# Designing an antibody Fv against a Mucilaginibacter alpha/beta hydrolase

The target, an alpha/beta hydrolase from Mucilaginibacter (possibly a single domain of it): MGINPAKIGIIGFSAGGHLASTAETHYKDALIPNKDNISLRPDFAILMYPVITFGDKTHQGSKDNLIGTTPTQAMVDLYSNEKQVTENTPPTLIIMAQDDGTVPIENAVLFYSALVKNKVKTEMHLYQKGGHGFGIDNRQSPDKWFDWCKHWLATNGF

The starting Fv, with VH and VL each numbered sequentially: VH: QVQLVQSGAEVKKPGSSVKVSCKASGGSLFIHVVSWVRQAPGQGLEWMGWIFPFLDFTNYAQKFQGRVIITADESSNTAYMELNSLKSEDTAVYYCAKMDNGQPIIIGRGALGVIDIWGQGTMVTVSS VL: DIVLTQTPLSLPVSLGDQASISCRSSQSLTNTFGNTFLHWYLQKPGQSPKLLIYKVSNRYSGVPDRFSGSGSGTDFTLKISRVEAEDLGVYFCSQDSHYPRITFGAGTKLELK

Predicted structure:
Amino acid sequence: MGINPAKIGIIGFSAGGHLASTAETHYKDALIPNKDNISLRPDFAILMYPVITFGDKTHQGSKDNLIGTTPTQAMVDLYSNEKQVTENTPPTLIIMAQDDGTVPIENAVLFYSALVKNKVKTEMHLYQKGGHGFGIDNRQSPDKWFDWCKHWLATNGF
Amino acid sequence: QVQLVQSGAEVKKPGSSVKVSCKASGGSLFIHVVSWVRQAPGQGLEWMGWIFPFLDFTNYAQKFQGRVIITADESSNTAYMELNSLKSEDTAVYYCAKMDNGQPIIIGRGALGVIDIWGQGTMVTVSS
Amino acid sequence: DIVLTQTPLSLPVSLGDQASISCRSSQSLTNTFGNTFLHWYLQKPGQSPKLLIYKVSNRYSGVPDRFSGSGSGTDFTLKISRVEAEDLGVYFCSQDSHYPRITFGAGTKLELK
């Protein structure tokens, strides 16, 4: 089962998940430091144990790195990607373990909720155990998340 | 830190095939583009193709299309390059190379990155 | 395919000299996403190539600050402010700005006079 070669997807892990969710929610804006007004809308996103919100349940290191230690509330809201989902946000798959001790599970739940509310195609898979950063293989589960990804992509014609 | 270890040197006859392995340790290859690059004696670097193992996407340089097969095995964290119908001009050191896409990883067209880690190289000698 | 032309092909130097290596592309290396993926590698004798500079001007981890990269569009330069013995070898530019292909320059050999 091959992926349509004309499609562009993104996958982000942990803090890279914040970059990925920013790209899919802010693609019309020049939020990445770049003087050219270039917009990249991915056709789909896969978010692995992602940082999403810069609110109460943020990963503080990721927040500080992107918007500093004294950001305005407007900056916090702009980069709280669950608040930036629209009906035009591309289809998104979310995978996380509920026992993640580094990135609170609310990052996945808030984003999933926002996607559903805006009628964006989405699927979320939560492992009971896996912690943070299990990479390709969550050894605390027999289920392989890349199989879920392949099936989801196939179902949605990507 | 990812390390790439390739299979040992090979001596082959014209018309035969070679399959070079590239095993990663210290991290997974599966979500990275893996390129194969060769270098004939005293010559420069020649890109042969790449694989993105996660989605089993491959792309081959036109020169090698039809002769090269690049694969990956997730369970062994190993990439392979097979070159068929060998000629004396295929005598070269063959490198596997991991590309770093940064994050987020772009999947599909435009999703390459920079080669940040090279294997040690595998000398393949084709002689009669 | 994109052709990368390196000049010079051989650059004899004395230790302590400044060195400058050019890489010219047959087409602009600014891709459709606004990125310029022009990179520099050093291959020391008997070794695999190693990444030196990525995306025009960014030094890879552990690369001394005497190495600098610059350029845009079709014209790119690698400079070494003060050549040391460990800098001798072959320098390659490469591009991957235009999916799906990767190309390399022919190399520039930095060698003692």

All structures and binding outcomes here are computed predictions, with no experiments behind them.

## Step 1: VH S28P, F30K and R109G

This set of changes is predicted to diminish binding sharply. In the baseline, CDR-H1 residues VH S28 and F30 rest against target I136, and VH F30 also reaches target F146. VH R109, in CDR-H3, only grazes the target from P5 to I8.

The variant cannot be placed reliably on the target. Putting a charged lysine against hydrophobic side chains is a plausible cause, though the proline and glycine could also alter their loops.

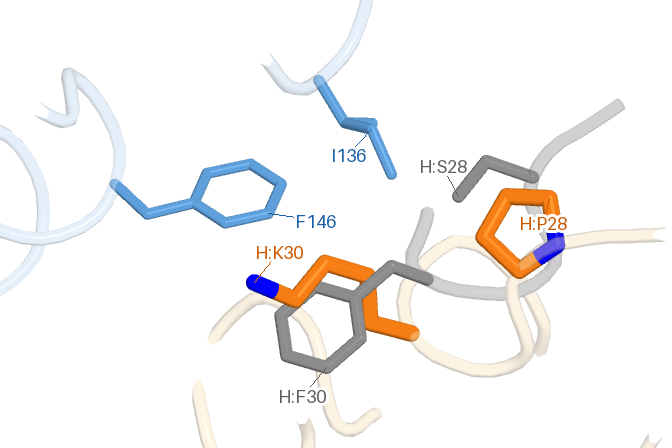
VH F30K and S28P near target I136 and F146, with old side chains in gray, new ones in orange and target residues in blue. Only one of the repeated predictions is pictured each time, with dashes for its possible hydrogen bonds; the description keeps to bonds found in a majority of the models.

## Step 2: VH F30L and I107G, VL F33V and G34S

The result is a much poorer predicted binder, with no dependable position on the target. Baseline VH I107, in CDR-H3, forms a backbone hydrogen bond with target strand residue G9, while its side chain lies against G9, I11 and F44. Glycine removes that side chain and loosens the backbone.

VH F30L and VL F33V also shrink hydrophobic groups, the latter beside target I8 and L40, and VL G34S alters a marginal contact with target I38. The combined loss of nonpolar surface may be the problem.

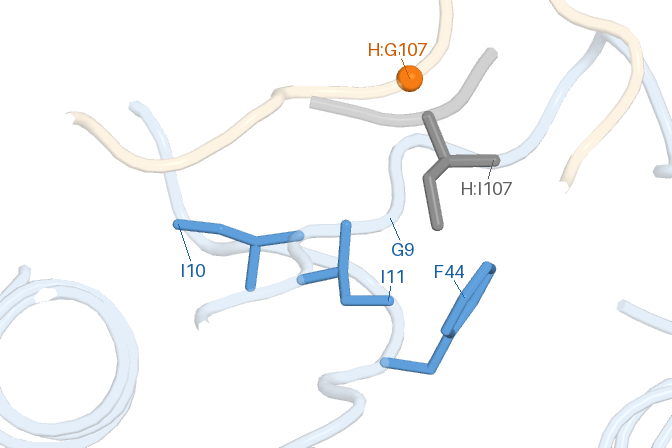
VH I107G beside target G9, I10, I11 and F44.

## Step 3: VH F54Y and R109K, VL F33M

Conservative as they look, these changes are predicted to diminish binding severely. VH F54, in CDR-H2, sits among target I46, W145, F146 and C149. Tyrosine would bring a hydroxyl into this greasy patch, perhaps without a hydrogen-bond partner.

VL F33M replaces the ring beside target I8 and L40, and VH R109K keeps its charge. No trustworthy complex emerges, so the hydroxyl is only a suspect.

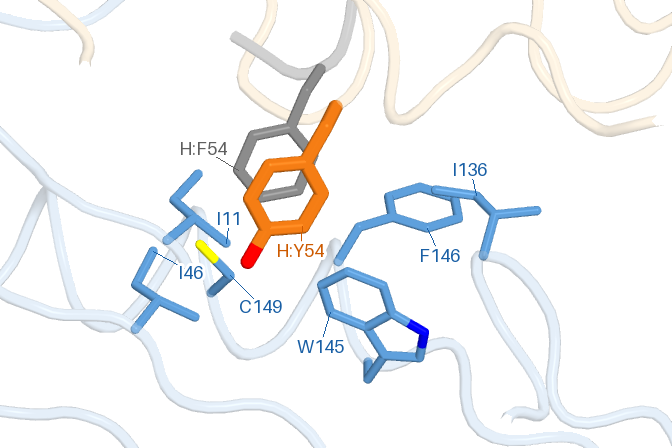
VH F54Y among target I11, I46, I136, W145, F146 and C149.

## Step 4: VH L55M, P104G and I105L

This variant is a far poorer predicted binder. In the baseline, VH L55 touches target I3, VH P104 leans on target helix residues L19 and A20, and VH I105 pairs its backbone with target I11.

The new arrangement is too uncertain to read. Glycine gives up proline's contact surface and rigidity, and leucine lacks the beta branching that favors an extended strand, so CDR-H3 may hold its pairing less well.

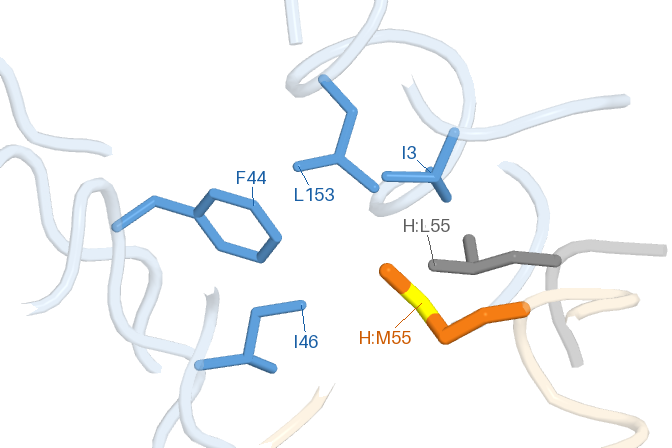
VH L55M near target I3, F44, I46 and L153.

## Step 5: VH F54M, I106Y and G108N

Together these are predicted to boost binding, and they become the baseline. The Fv shifts, and VH M54 keeps target I46 and W145 while exchanging F146 and C149 for I11 and I136. A flexible, nonpolar side chain may adapt well to this patch.

In CDR-H3, VH Y106 settles against target I10, which isoleucine only brushed. VH N108 hydrogen-bonds to the backbone of target N4 and K7 and contacts P5, where glycine offered almost nothing. Elsewhere VH F52 gains target I11 and VH F30 loses target F146. Any of the changes could account for the gain.

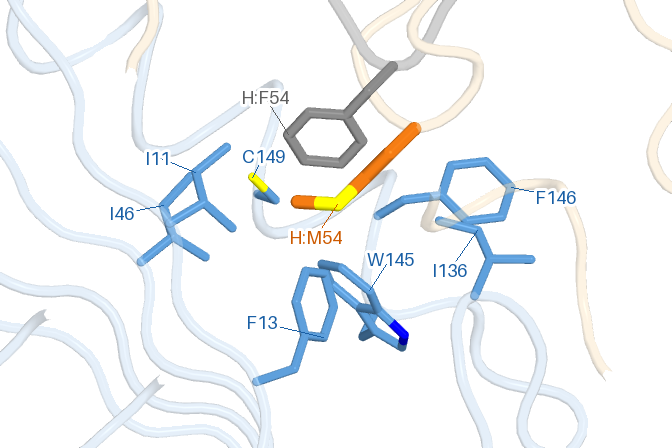
VH F54M amid target I11, I46, I136, W145, F146 and C149.

## Step 6: VH Q103G and P104V, VL F33Y

A better predicted binder results, and all three changes carry forward. VH Q103 had been left skimming target L19. With another shift of the Fv, VH G103 pairs its backbone with target F13, extending the pairing at G9 and I11.

VH V104 keeps proline's contacts with target I10, L19 and A20 and adds G16. Unlike the glycine of step 4, valine offers both nonpolar bulk and a preference for strands, which may suit this spot. VL Y33 moves from target L40 to I38 and S39 and hydrogen-bonds to the backbone of target Y27.

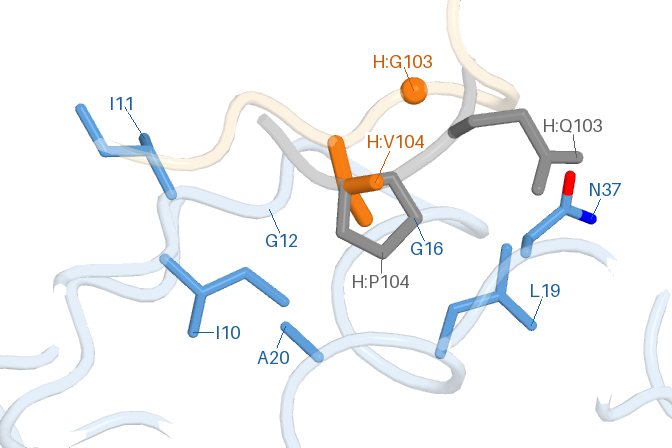
VH P104V and Q103G near target I10, I11, G12, G16, L19 and A20.

## Step 7: VH N101Q and I107Y, VL Y33F

This combination is predicted to diminish binding greatly, and it leaves the Fv's placement unresolved. VH N101 hardly meets target N37, while reverting VL Y33 removes the hydroxyl available to bond with target Y27.

The likelier trouble is VH I107Y, since a large ring may not fit where isoleucine nestles against target G9, I11 and F44. This step cannot isolate that effect.

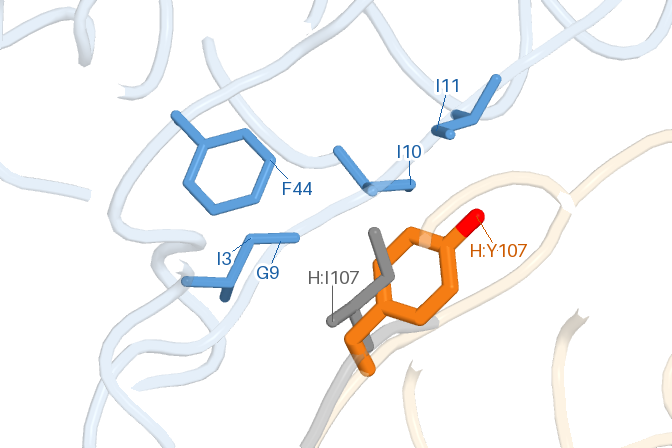
VH I107Y beside target I3, G9, I10, I11 and F44.

## Step 8: VH S28G, L55F and A111G, VL Y33M

Predicted binding is essentially unchanged, so the baseline stays. VH F55 adds target I46 to leucine's contacts with I3 and F146. Meanwhile VL M33 loses tyrosine's hydrogen bond and merely grazes target L40, VH G111 loses a backbone bond to target S39, and VH G28 gives up a faint contact with target I136.

VH N108 also loses its bond to target N4. Either these outlying contacts matter little, or the extra hydrophobic packing offsets their loss.

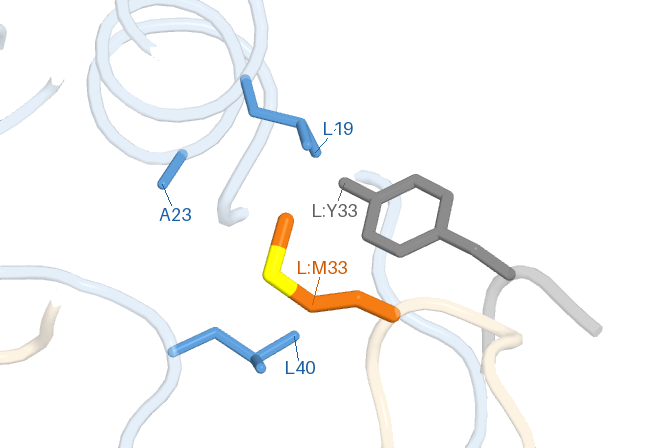
VL Y33M near target L19, A23 and L40, with the old binder laid onto the new pose.

## Step 9: VH M54L, Y106F and N108T

Here the Fv becomes a much poorer predicted binder, with no credible docked arrangement. Baseline VH Y106 lies against target I8, I10 and L40 and hydrogen-bonds to the backbone of S39 and L40. Phenylalanine keeps the ring but lacks the hydroxyl.

Threonine at VH 108 may be too short to reach the backbone of target N4 and K7, and leucine at VH 54 may fit less well than methionine against target I11, I136, W145 and F146.

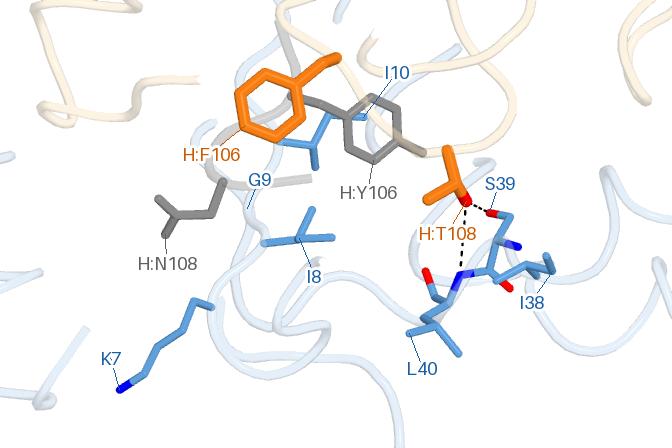
VH Y106F and N108T near target K7, I8, G9, I10, S39 and L40.

## Step 10: VH F52W, I105F and Y106N, VL Y33E

These changes are predicted to diminish binding heavily. VH F52 and I105 both meet target I11, so enlarging both could crowd the strand. VH Y106N removes the ring covering target I8, I10 and L40, and VL Y33E puts a charge beside target I38 and S39. With the variant's position uncertain, these explanations remain guesses.

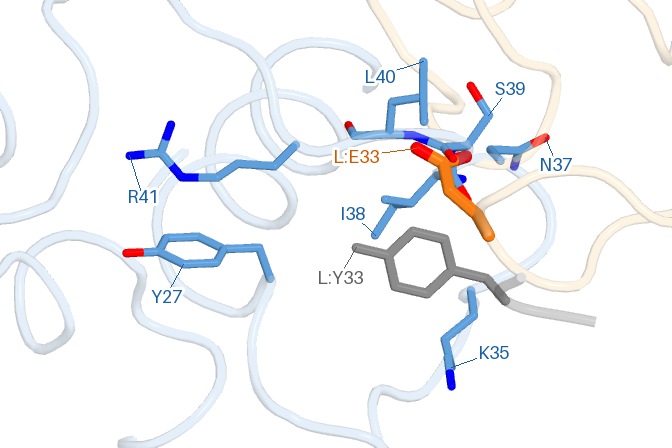
VL Y33E near target Y27, I38, S39 and L40, with the variant laid onto the earlier design's pose.

## Step 11: VH I31N, F57H and I105V

The variant is a better predicted binder and takes over as the baseline. VH V105 preserves the backbone bond to target I11. Leucine and phenylalanine here both appeared in poorer designs, which hints that a compact, beta-branched residue fits best.

VH N31 keeps target F13 but drops G135, and VH 57 makes no lasting contact before or after. VH M54 gains target F13 as VH I107 loses target F44. These modest differences do not clearly explain the improvement.

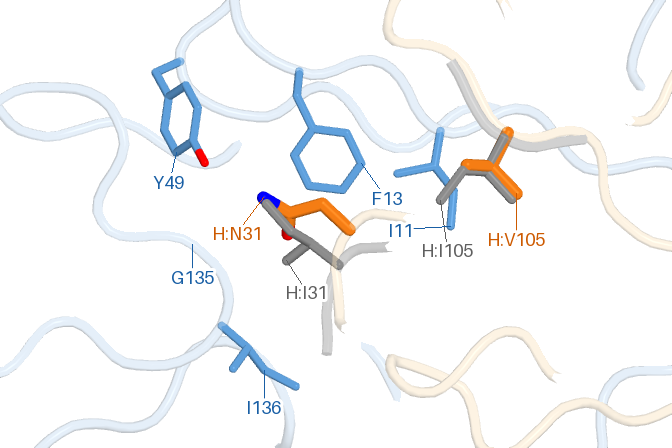
VH I105V and I31N near target I11, F13, Y49, G135 and I136.

## Step 12: VH G102S and I107T, VL N35K

The outcome is a far poorer predicted binder. VH T107 keeps the backbone pairing with target G9 and adds another hydrogen bond there, but loses isoleucine's contact with target I3. VL K35 bonds to target N65, abandoning asparagine's contacts with target K35 and D36. VH S102 stays peripheral.

The Fv shifts, and VH N31 and V104 lose target F13 and A20 respectively. The new hydrogen bonds apparently do not make up for the lost contacts.

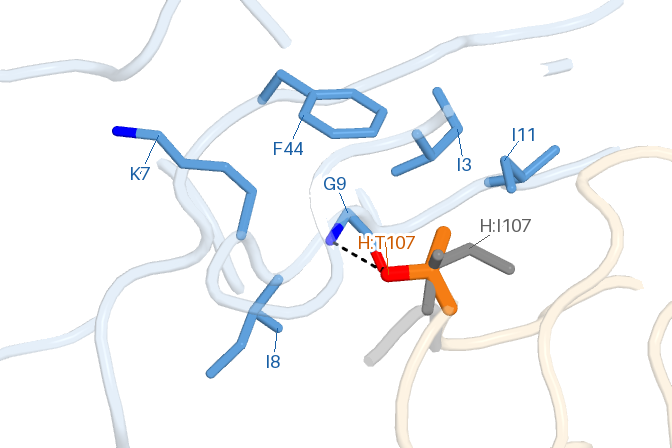
VH I107T beside target I3, K7, I8, G9, I11 and F44.

## Step 13: VH F30W, V105F and Y106A, VL N35K

This set is predicted to diminish binding by a wide margin. VH W30 actually broadens its contact from target I136 to include F13, G135 and W145, and VH F105 retains the backbone bond to target I11.

However, VH A106 only skims target G9 and I10, giving up tyrosine's packing and hydrogen bonds, and VL K35 finds no steady partner. Those losses plausibly outweigh the gains at CDR-H1.

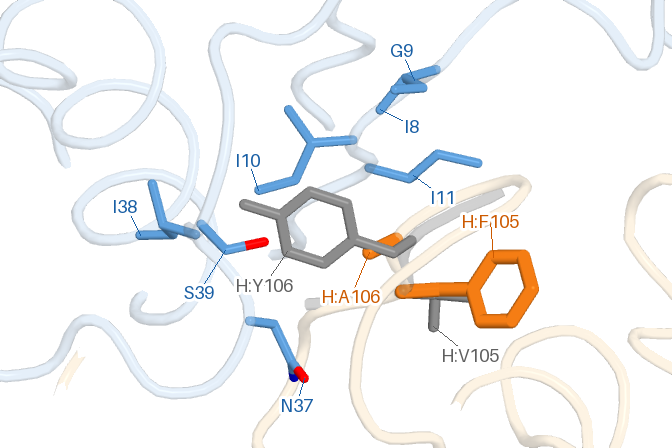
VH Y106A and V105F near target I8, G9, I10, I11, I38 and S39.

## Step 14: VH G102D, VL T30L, T32P and D96T

These changes are predicted to boost binding and are kept. In CDR-L1, VL L30 reaches target I32 and VL P32 lightly meets target I38 and L40, where neither threonine held a contact. VH D102 only brushes target G16 and L19, much as glycine did, and VL 96 remains out of steady contact.

The Fv shifts again, costing VH Y106 its contact with target I8 and its bond to S39, and VH V104 its contact with target A20. The new leucine contact may help, but the cause of the gain is unclear.

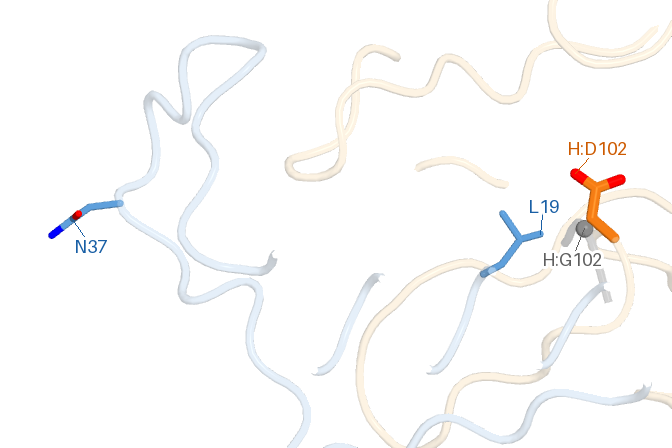
VH G102D near target L19 and N37.

## The final design

The best design combines steps 5, 6, 11 and 14. It is a far better predicted binder than the start, with a confidently modelled interface.

Its sequence: VH: QVQLVQSGAEVKKPGSSVKVSCKASGGSLFNHVVSWVRQAPGQGLEWMGWIFPMLDHTNYAQKFQGRVIITADESSNTAYMELNSLKSEDTAVYYCAKMDNDGVVYINRGALGVIDIWGQGTMVTVSS VL: DIVLTQTPLSLPVSLGDQASISCRSSQSLLNPYGNTFLHWYLQKPGQSPKLLIYKVSNRYSGVPDRFSGSGSGTDFTLKISRVEAEDLGVYFCSQTSHYPRITFGAGTKLELK

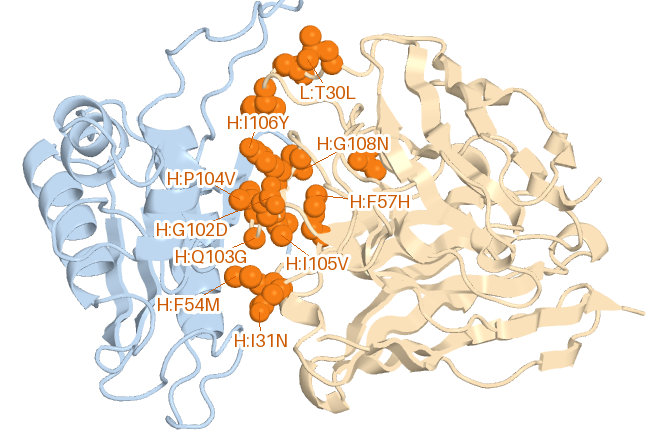
The whole final complex, with the target in pale blue, the binder in pale orange and side chains that differ from the start as orange spheres.

## What this target wants

The predictions favor a CDR-H3 that runs along the target's strand, with VH G103, V105 and I107 pairing their backbones with target F13, I11 and G9. The preferred side chains are valine at VH 104 against target I10, G16 and L19, valine at VH 105, tyrosine at VH 106 over target I10, and isoleucine at VH 107. Asparagine at VH 108 secures the backbone of target N4 and K7.

Around this core, the favored contacts are mostly nonpolar: VH M54 on target W145 and F146, VH L55 on M1 and I3, VH F30 on I136, and VL L30 and Y33 on I32 and L40. VH 55 and VL 33 appear to allow some variation.

The predictions argue against glycine, tyrosine or threonine at VH 107, a ring at VH 105, replacing VH Y106, and lysine at VH 30 or VL 35. Because every step combines changes, these are patterns across designs, and no single residue's effect is established.